# A nanobody against a Hymenobacter WW domain-containing protein

The target is a WW domain-containing protein from Hymenobacter, possibly a single domain of it: MRKRLSPPPYSPEIATQLTAFWQGVATLELKYDTYFTSTPSRRSQWQEPQPSTLTENLVLQCTKAPVRLSLHPHLPEEIAQETRALFQQLFGA

The starting binder is a nanobody of 121 residues: QVQLQESGGGLVQPGGSLRLSCAASGRISSNDAVSWFRQAPGKEREFVATALLNGFLRFYADSVQGRFTVSRDNAKNTVYLQMNSLKPEDTAVYYCAIVQRDASGRKRKYWGQGTQVTVSS

The site is helical, comprising target residues between T16 and D33 along with T55, L86, Q89 and L90. Numbering runs sequentially along each chain, with no antibody scheme, and mutations are always the binder's. Every structure and outcome here comes from computation at the interface, and nothing is measured.

## The three CDR loops

The starting design cannot be placed reliably on the target, so its contacts are unknown. Would L57Q+A97Y, in CDR2 and CDR3, be expected to make it hold more firmly? No, less firmly, the prediction says. The mutant cannot be placed either, so contacts offer no explanation, and we keep the start.

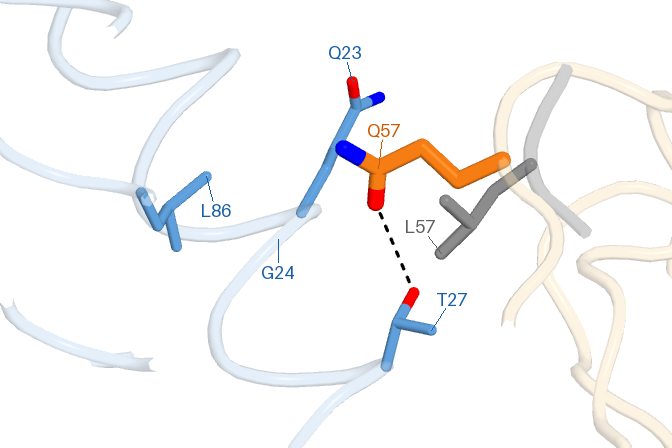
L57Q (old side chain gray, new orange) near target Q23, G24, T27 and L86 (blue), with the old binder laid onto the new pose. The close-ups each come from a single predicted structure, whose polar contacts are dashed; only those that persist from model to model count as bonds in the text.

What is the net effect of D32I+A33M, in CDR1? A predicted loss in binding. Both side chains become more hydrophobic, but the pose remains uncertain and the cause unclear.

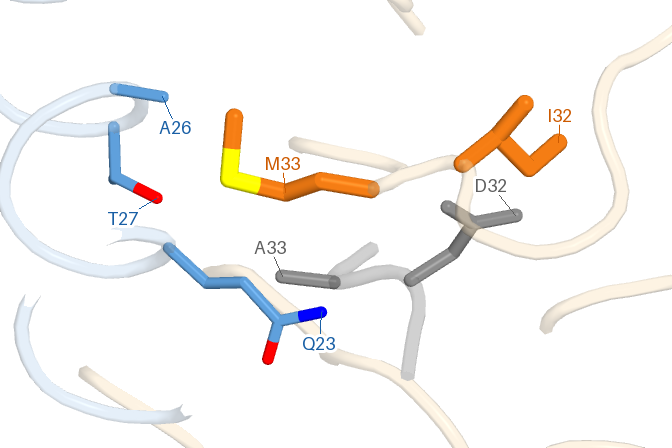
D32I and A33M near target Q23, A26 and T27.

Does F56V+K109A, which shrinks one side chain in CDR2 and one in CDR3, help or harm? It helps predicted binding greatly. A credible pose appears, with V56 against target T16 and A20, and A109 against target L30. Compact nonpolar groups may let the loops settle against the helix, though we cannot divide the credit. This becomes the best design so far.

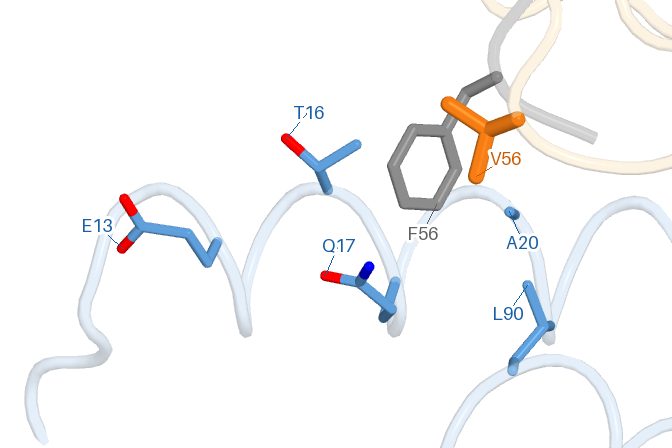
F56V near target T16, A20 and L90.

## CDR2 and the helical face

Binder L57 rests against target L86, Q89 and L90, while R101 only grazes target W22, A26 and T55. If we make L57F+R101I, do we lose predicted affinity? Yes, it falls sharply in the model. F57 reaches target A20 and G24 but leaves Q89, and I101 meets target W22 and Q23. Meanwhile binder F59 loses target T27 and L28, so the new contacts may come at a neighbor's expense.

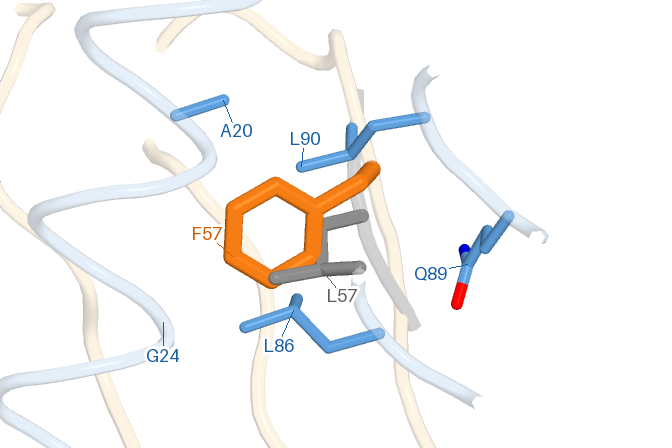
L57F among target A20, G24, L86, Q89 and L90.

Binder T50 sits on target T27, and K107 lies along target E29. Is T50H+K107M predicted to bind more weakly than the best design so far, or more strongly? Much more weakly, the model suggests. The nanobody takes a different pose, with H50 at target A15 and T16, and M107 at target E13, T16 and Q17. Added bulk at 50 or lost charge at 107 could have dislodged it.

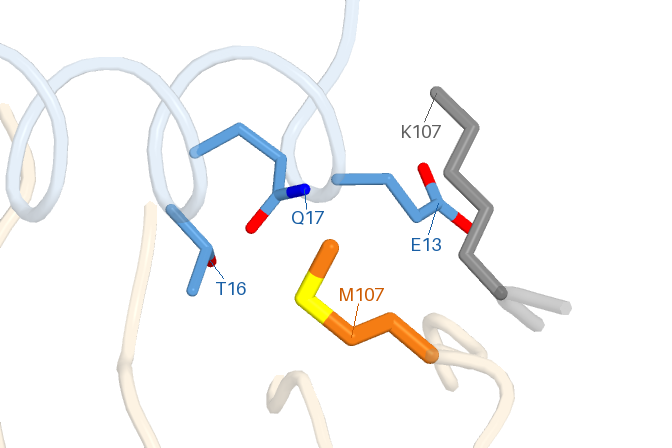
K107M near target E13, T16 and Q17, with the old binder laid onto the new pose.

Binder L52 touches target A20 and Q23, and L57 has its patch around target L86. With L52F+L57I, is predicted binding tightened or loosened? Greatly loosened in the model, which no longer settles on a pose. Both replacements are hydrophobic, so shape is the likelier problem: a larger ring at 52, or earlier branching at 57.

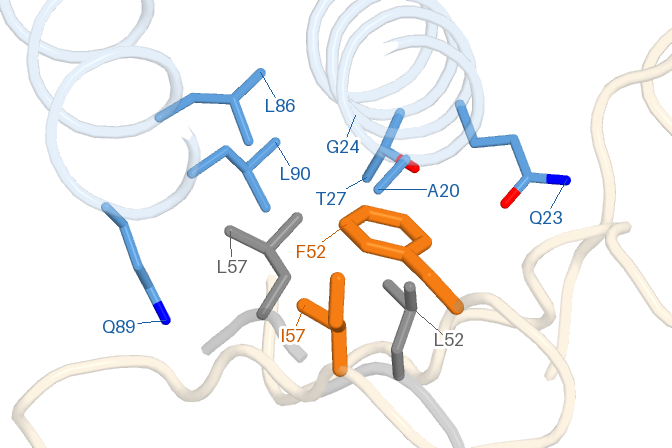
L52F and L57I near target A20, Q23, L86 and L90.

Would T50S+L57F, at the contacts with target T27 and the L86 patch, be expected to give a firmer hold? No, a far weaker one is predicted. S50, lacking threonine's methyl group, only brushes T27. F57 reaches target A20 and G24 while leaving L86, and binder F59 again loses target T27 and L28. That loss accompanies both L57F mutants, suggesting that the ring disturbs how CDR2 sits.

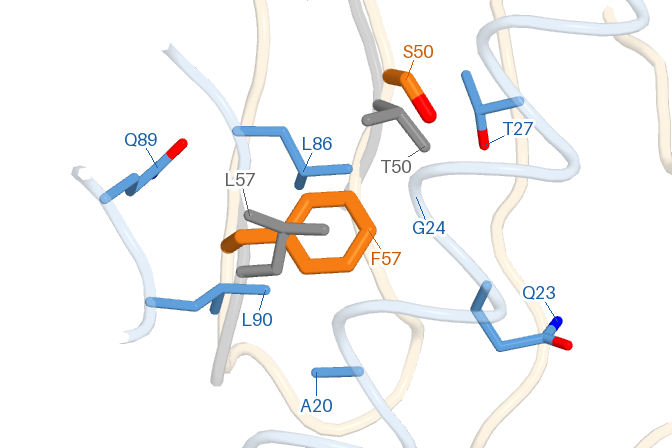
T50S and L57F near target A20, G24, T27, L86 and L90.

Binder T50 meets target T27, and A109 meets target L30. What does T50K+A109M do overall? It brings a large predicted loss and leaves the pose undetermined. A long, charged lysine may be hard to accommodate against T27, although methionine could also crowd L30.

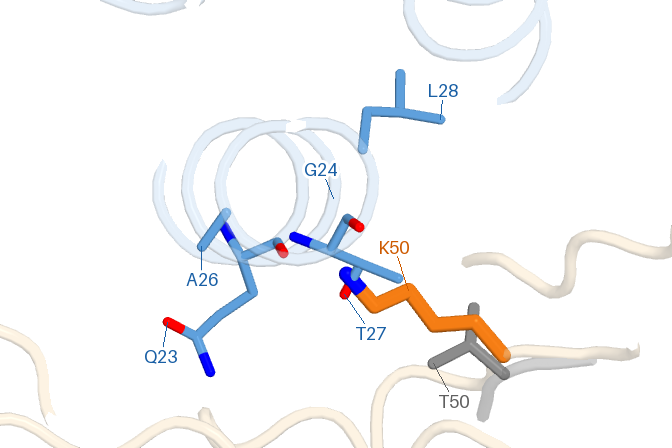
T50K near target Q23, T27 and L28, with the mutant laid onto the earlier design's pose.

## Around target Q23, E29 and L30

Binder A33 lightly touches target Q23 and T27, while K107 adjoins target E29. Does A33L+K107Q help or harm? It harms modelled binding badly, and no dependable pose remains. Leucine may need more room than position 33 offers, and glutamine removes a positive charge beside an acidic residue.

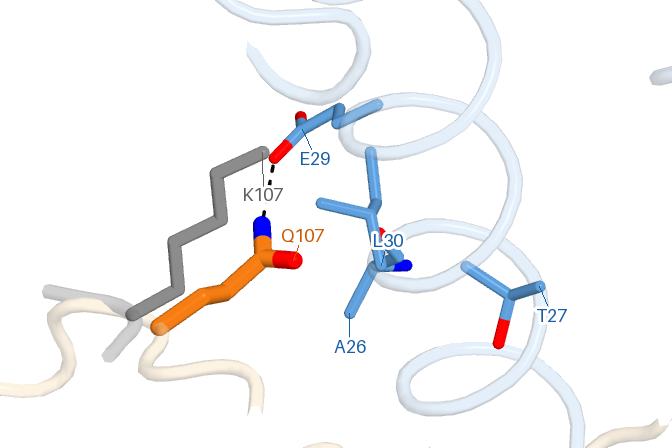
K107Q near target A26, E29 and L30.

Binder D32 just reaches target Q23, and A97 just reaches target L30. Does D32N+A97G cost us predicted affinity? Yes, the computed affinity falls. Both contacts stay faint, but the pose shifts. Binder S35 gains a hydrogen bond to target T27, and L53 meets target T19 and A20. However, binder N31 leaves T19, and V56 leaves target T16 and A20. The exchange seems a poor one, and these faint contacts do not explain the movement.

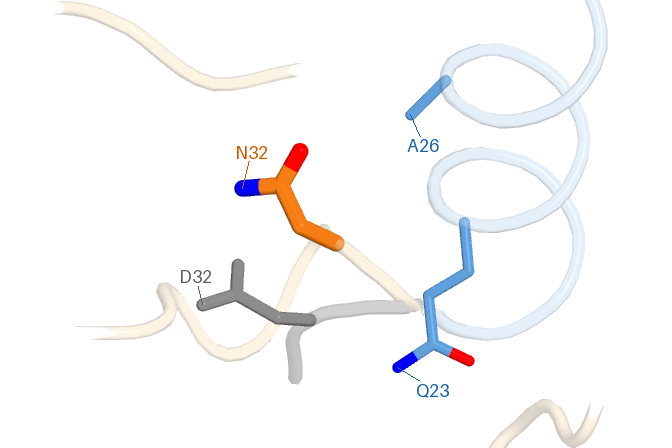
D32N near target Q23 and A26, with the old binder laid onto the new pose.

Binder A33 skims target Q23 and T27, and V56 covers target T16 and A20. Is A33P+V56F modelled as weaker or stronger? Far weaker, we predict, with no clear placement. Restoring phenylalanine may undo the earlier gain, but proline also restricts the backbone and removes its amide hydrogen.

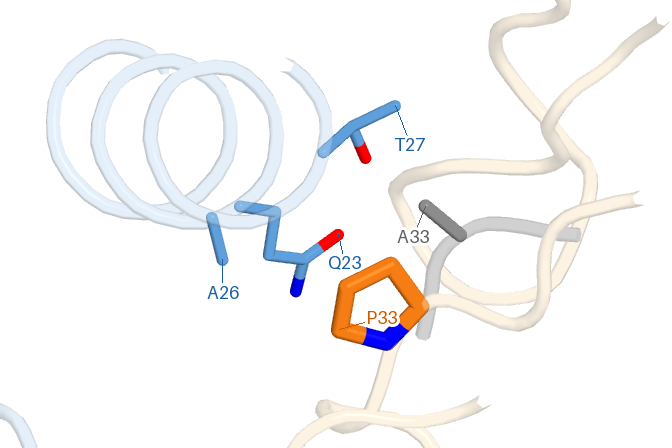
A33P near target Q23, A26 and T27.

Take V56 again, at target T16 and A20, together with K107 at target E29. Does V56P+K107R tighten modelled binding or loosen it? The prediction is much looser, without a trustworthy pose. Arginine keeps the charge, so charge alone is not enough here. Either its broader tip fits poorly or proline distorts CDR2.

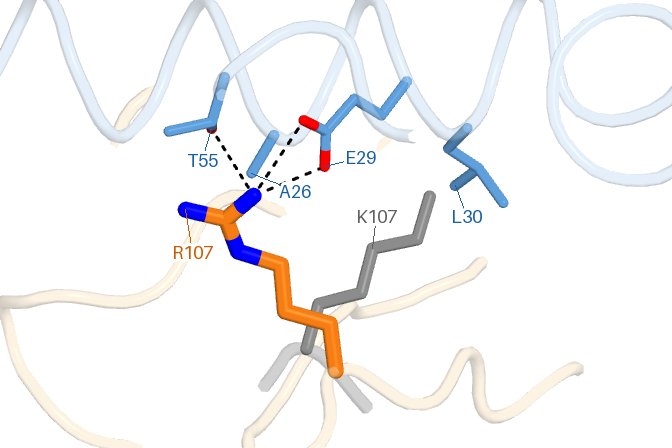
K107R near target A26, E29, L30 and T55.

Binder F59 lies across target T27 and L28, and V99 against target A26 and L30. Would F59D+V99T be expected to hold more firmly? No, far less firmly by prediction, and the pose becomes uncertain. Both mutations put polar groups against largely nonpolar surface, where shedding water probably costs more than it returns.

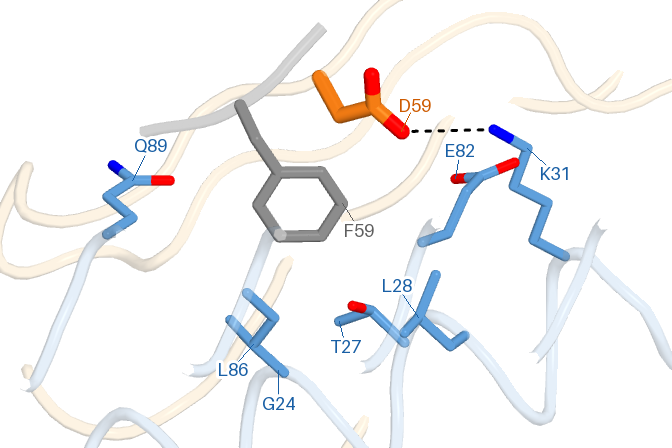
F59D near target T27, L28, K31 and L86.

## CDR1 and the neighboring loops

Binder N31 touches target T19 and makes a backbone hydrogen bond with target Q23, while T50 contacts target T27. What is the net effect of N31Q+T50L? A large loss in predicted binding. Those contacts all survive, and binder A33 and F59 gain contact with target Q23 and A85, respectively. But F59 leaves target T27 and L28, perhaps displaced by the larger L50.

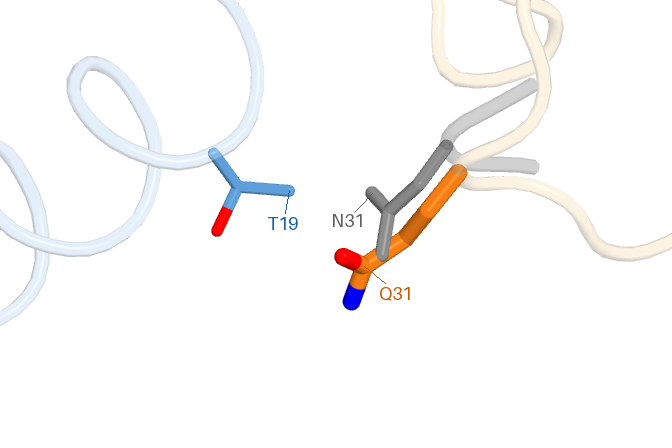
N31Q beside target T19.

Does N31T+A109K help or harm, given that N31 meets target T19 and Q23, and A109 meets target L30? It harms predicted binding. T31 preserves both contacts, and K109 still touches L30 while adding a salt bridge to target D33. The contacts do not explain the decline, but a new salt bridge evidently guarantees nothing. The pose survives the return of lysine, hinting that V56 matters more for placement.

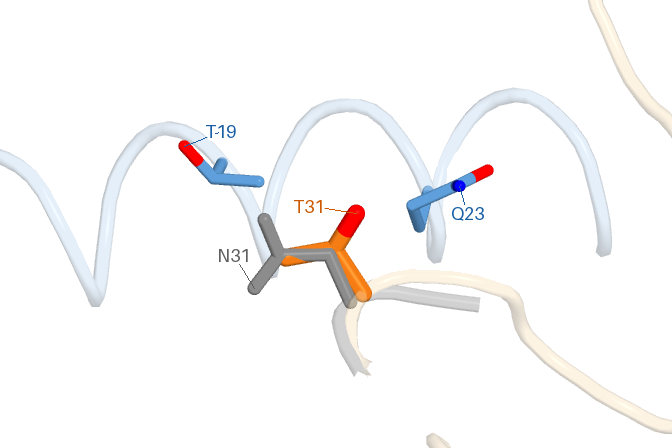
N31T beside target T19 and Q23.

Binder S35 grazes target T27, and R58 makes a backbone hydrogen bond with target Q89. If we make S35H+R58F, do we lose computed affinity? Yes, a great deal in the model, along with any reliable pose. A backbone bond need not depend on the side chain, so crowding by histidine is plausible, though the two mutations cannot be separated.

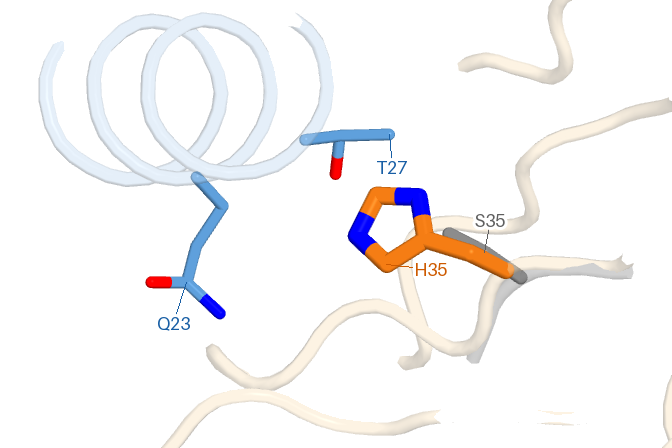
S35H near target Q23 and T27, with the mutant laid onto the earlier design's pose.

Binder L52 lies against target A20 and Q23, and R101 brushes target W22, A26 and T55. Would L52V+R101N be expected to bind more weakly or more strongly? More strongly, by prediction. V52 only skims A20 and Q23, and N101 has no persistent target contact. The backbone hydrogen bond with Q23 passes from binder N31 to A33, which now also nestles against that glutamine. Smaller side chains may let CDR1 seat better, though neither mutation is tested alone. We carry both forward.

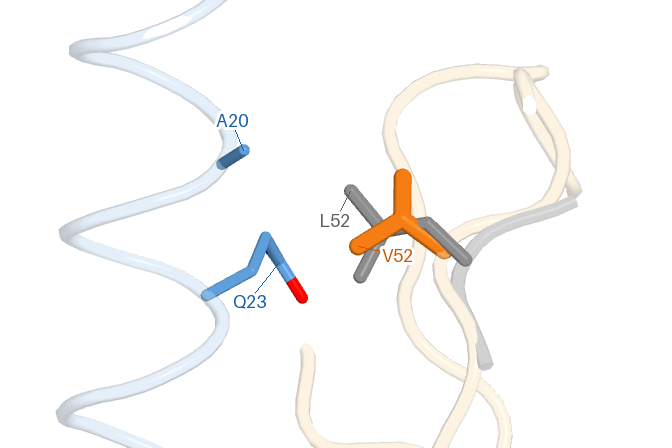
L52V beside target A20 and Q23.

## What the target asks of a binder

The best design overall carries L52V+F56V+R101N+K109A and has a confidently modelled interface, with predicted binding far better than the start: QVQLQESGGGLVQPGGSLRLSCAASGRISSNDAVSWFRQAPGKEREFVATAVLNGVLRFYADSVQGRFTVSRDNAKNTVYLQMNSLKPEDTAVYYCAIVQNDASGRKRAYWGQGTQVTVSS

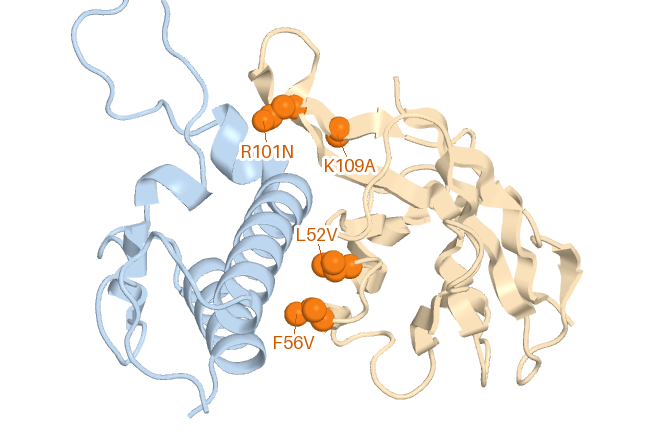
The whole final complex, with the target pale blue, the binder pale orange and side chains that differ from the start as orange spheres.

The predictions favor nonpolar side chains fitted closely to the helices. In CDR2, that means compact V56 at target T16 and A20, L57 at target A20, L86, Q89 and L90, and aromatic F59 at target T27 and L28, with modest T50 also on T27. Target L30 gathers binder V99, A109 and framework F37 and W111, while framework F47 covers target T27 and K31.

Polar contacts complete the modelled interface. Binder K107 and R45 form salt bridges with target E29 and D33, respectively, and binder A33 and R58 make backbone hydrogen bonds with target Q23 and Q89. Binder N31 rests on target T19.

Because mutations come in pairs, preferences at single positions remain inferences. The predictions lean toward valine at binder position 52 together with asparagine at 101, and toward keeping T50, L57 and K107. They disfavor added bulk at 33, 35 and 52, proline at 33 or 56, polar replacements at 59 and 99, and any new contact that pulls F59 away from target T27 and L28.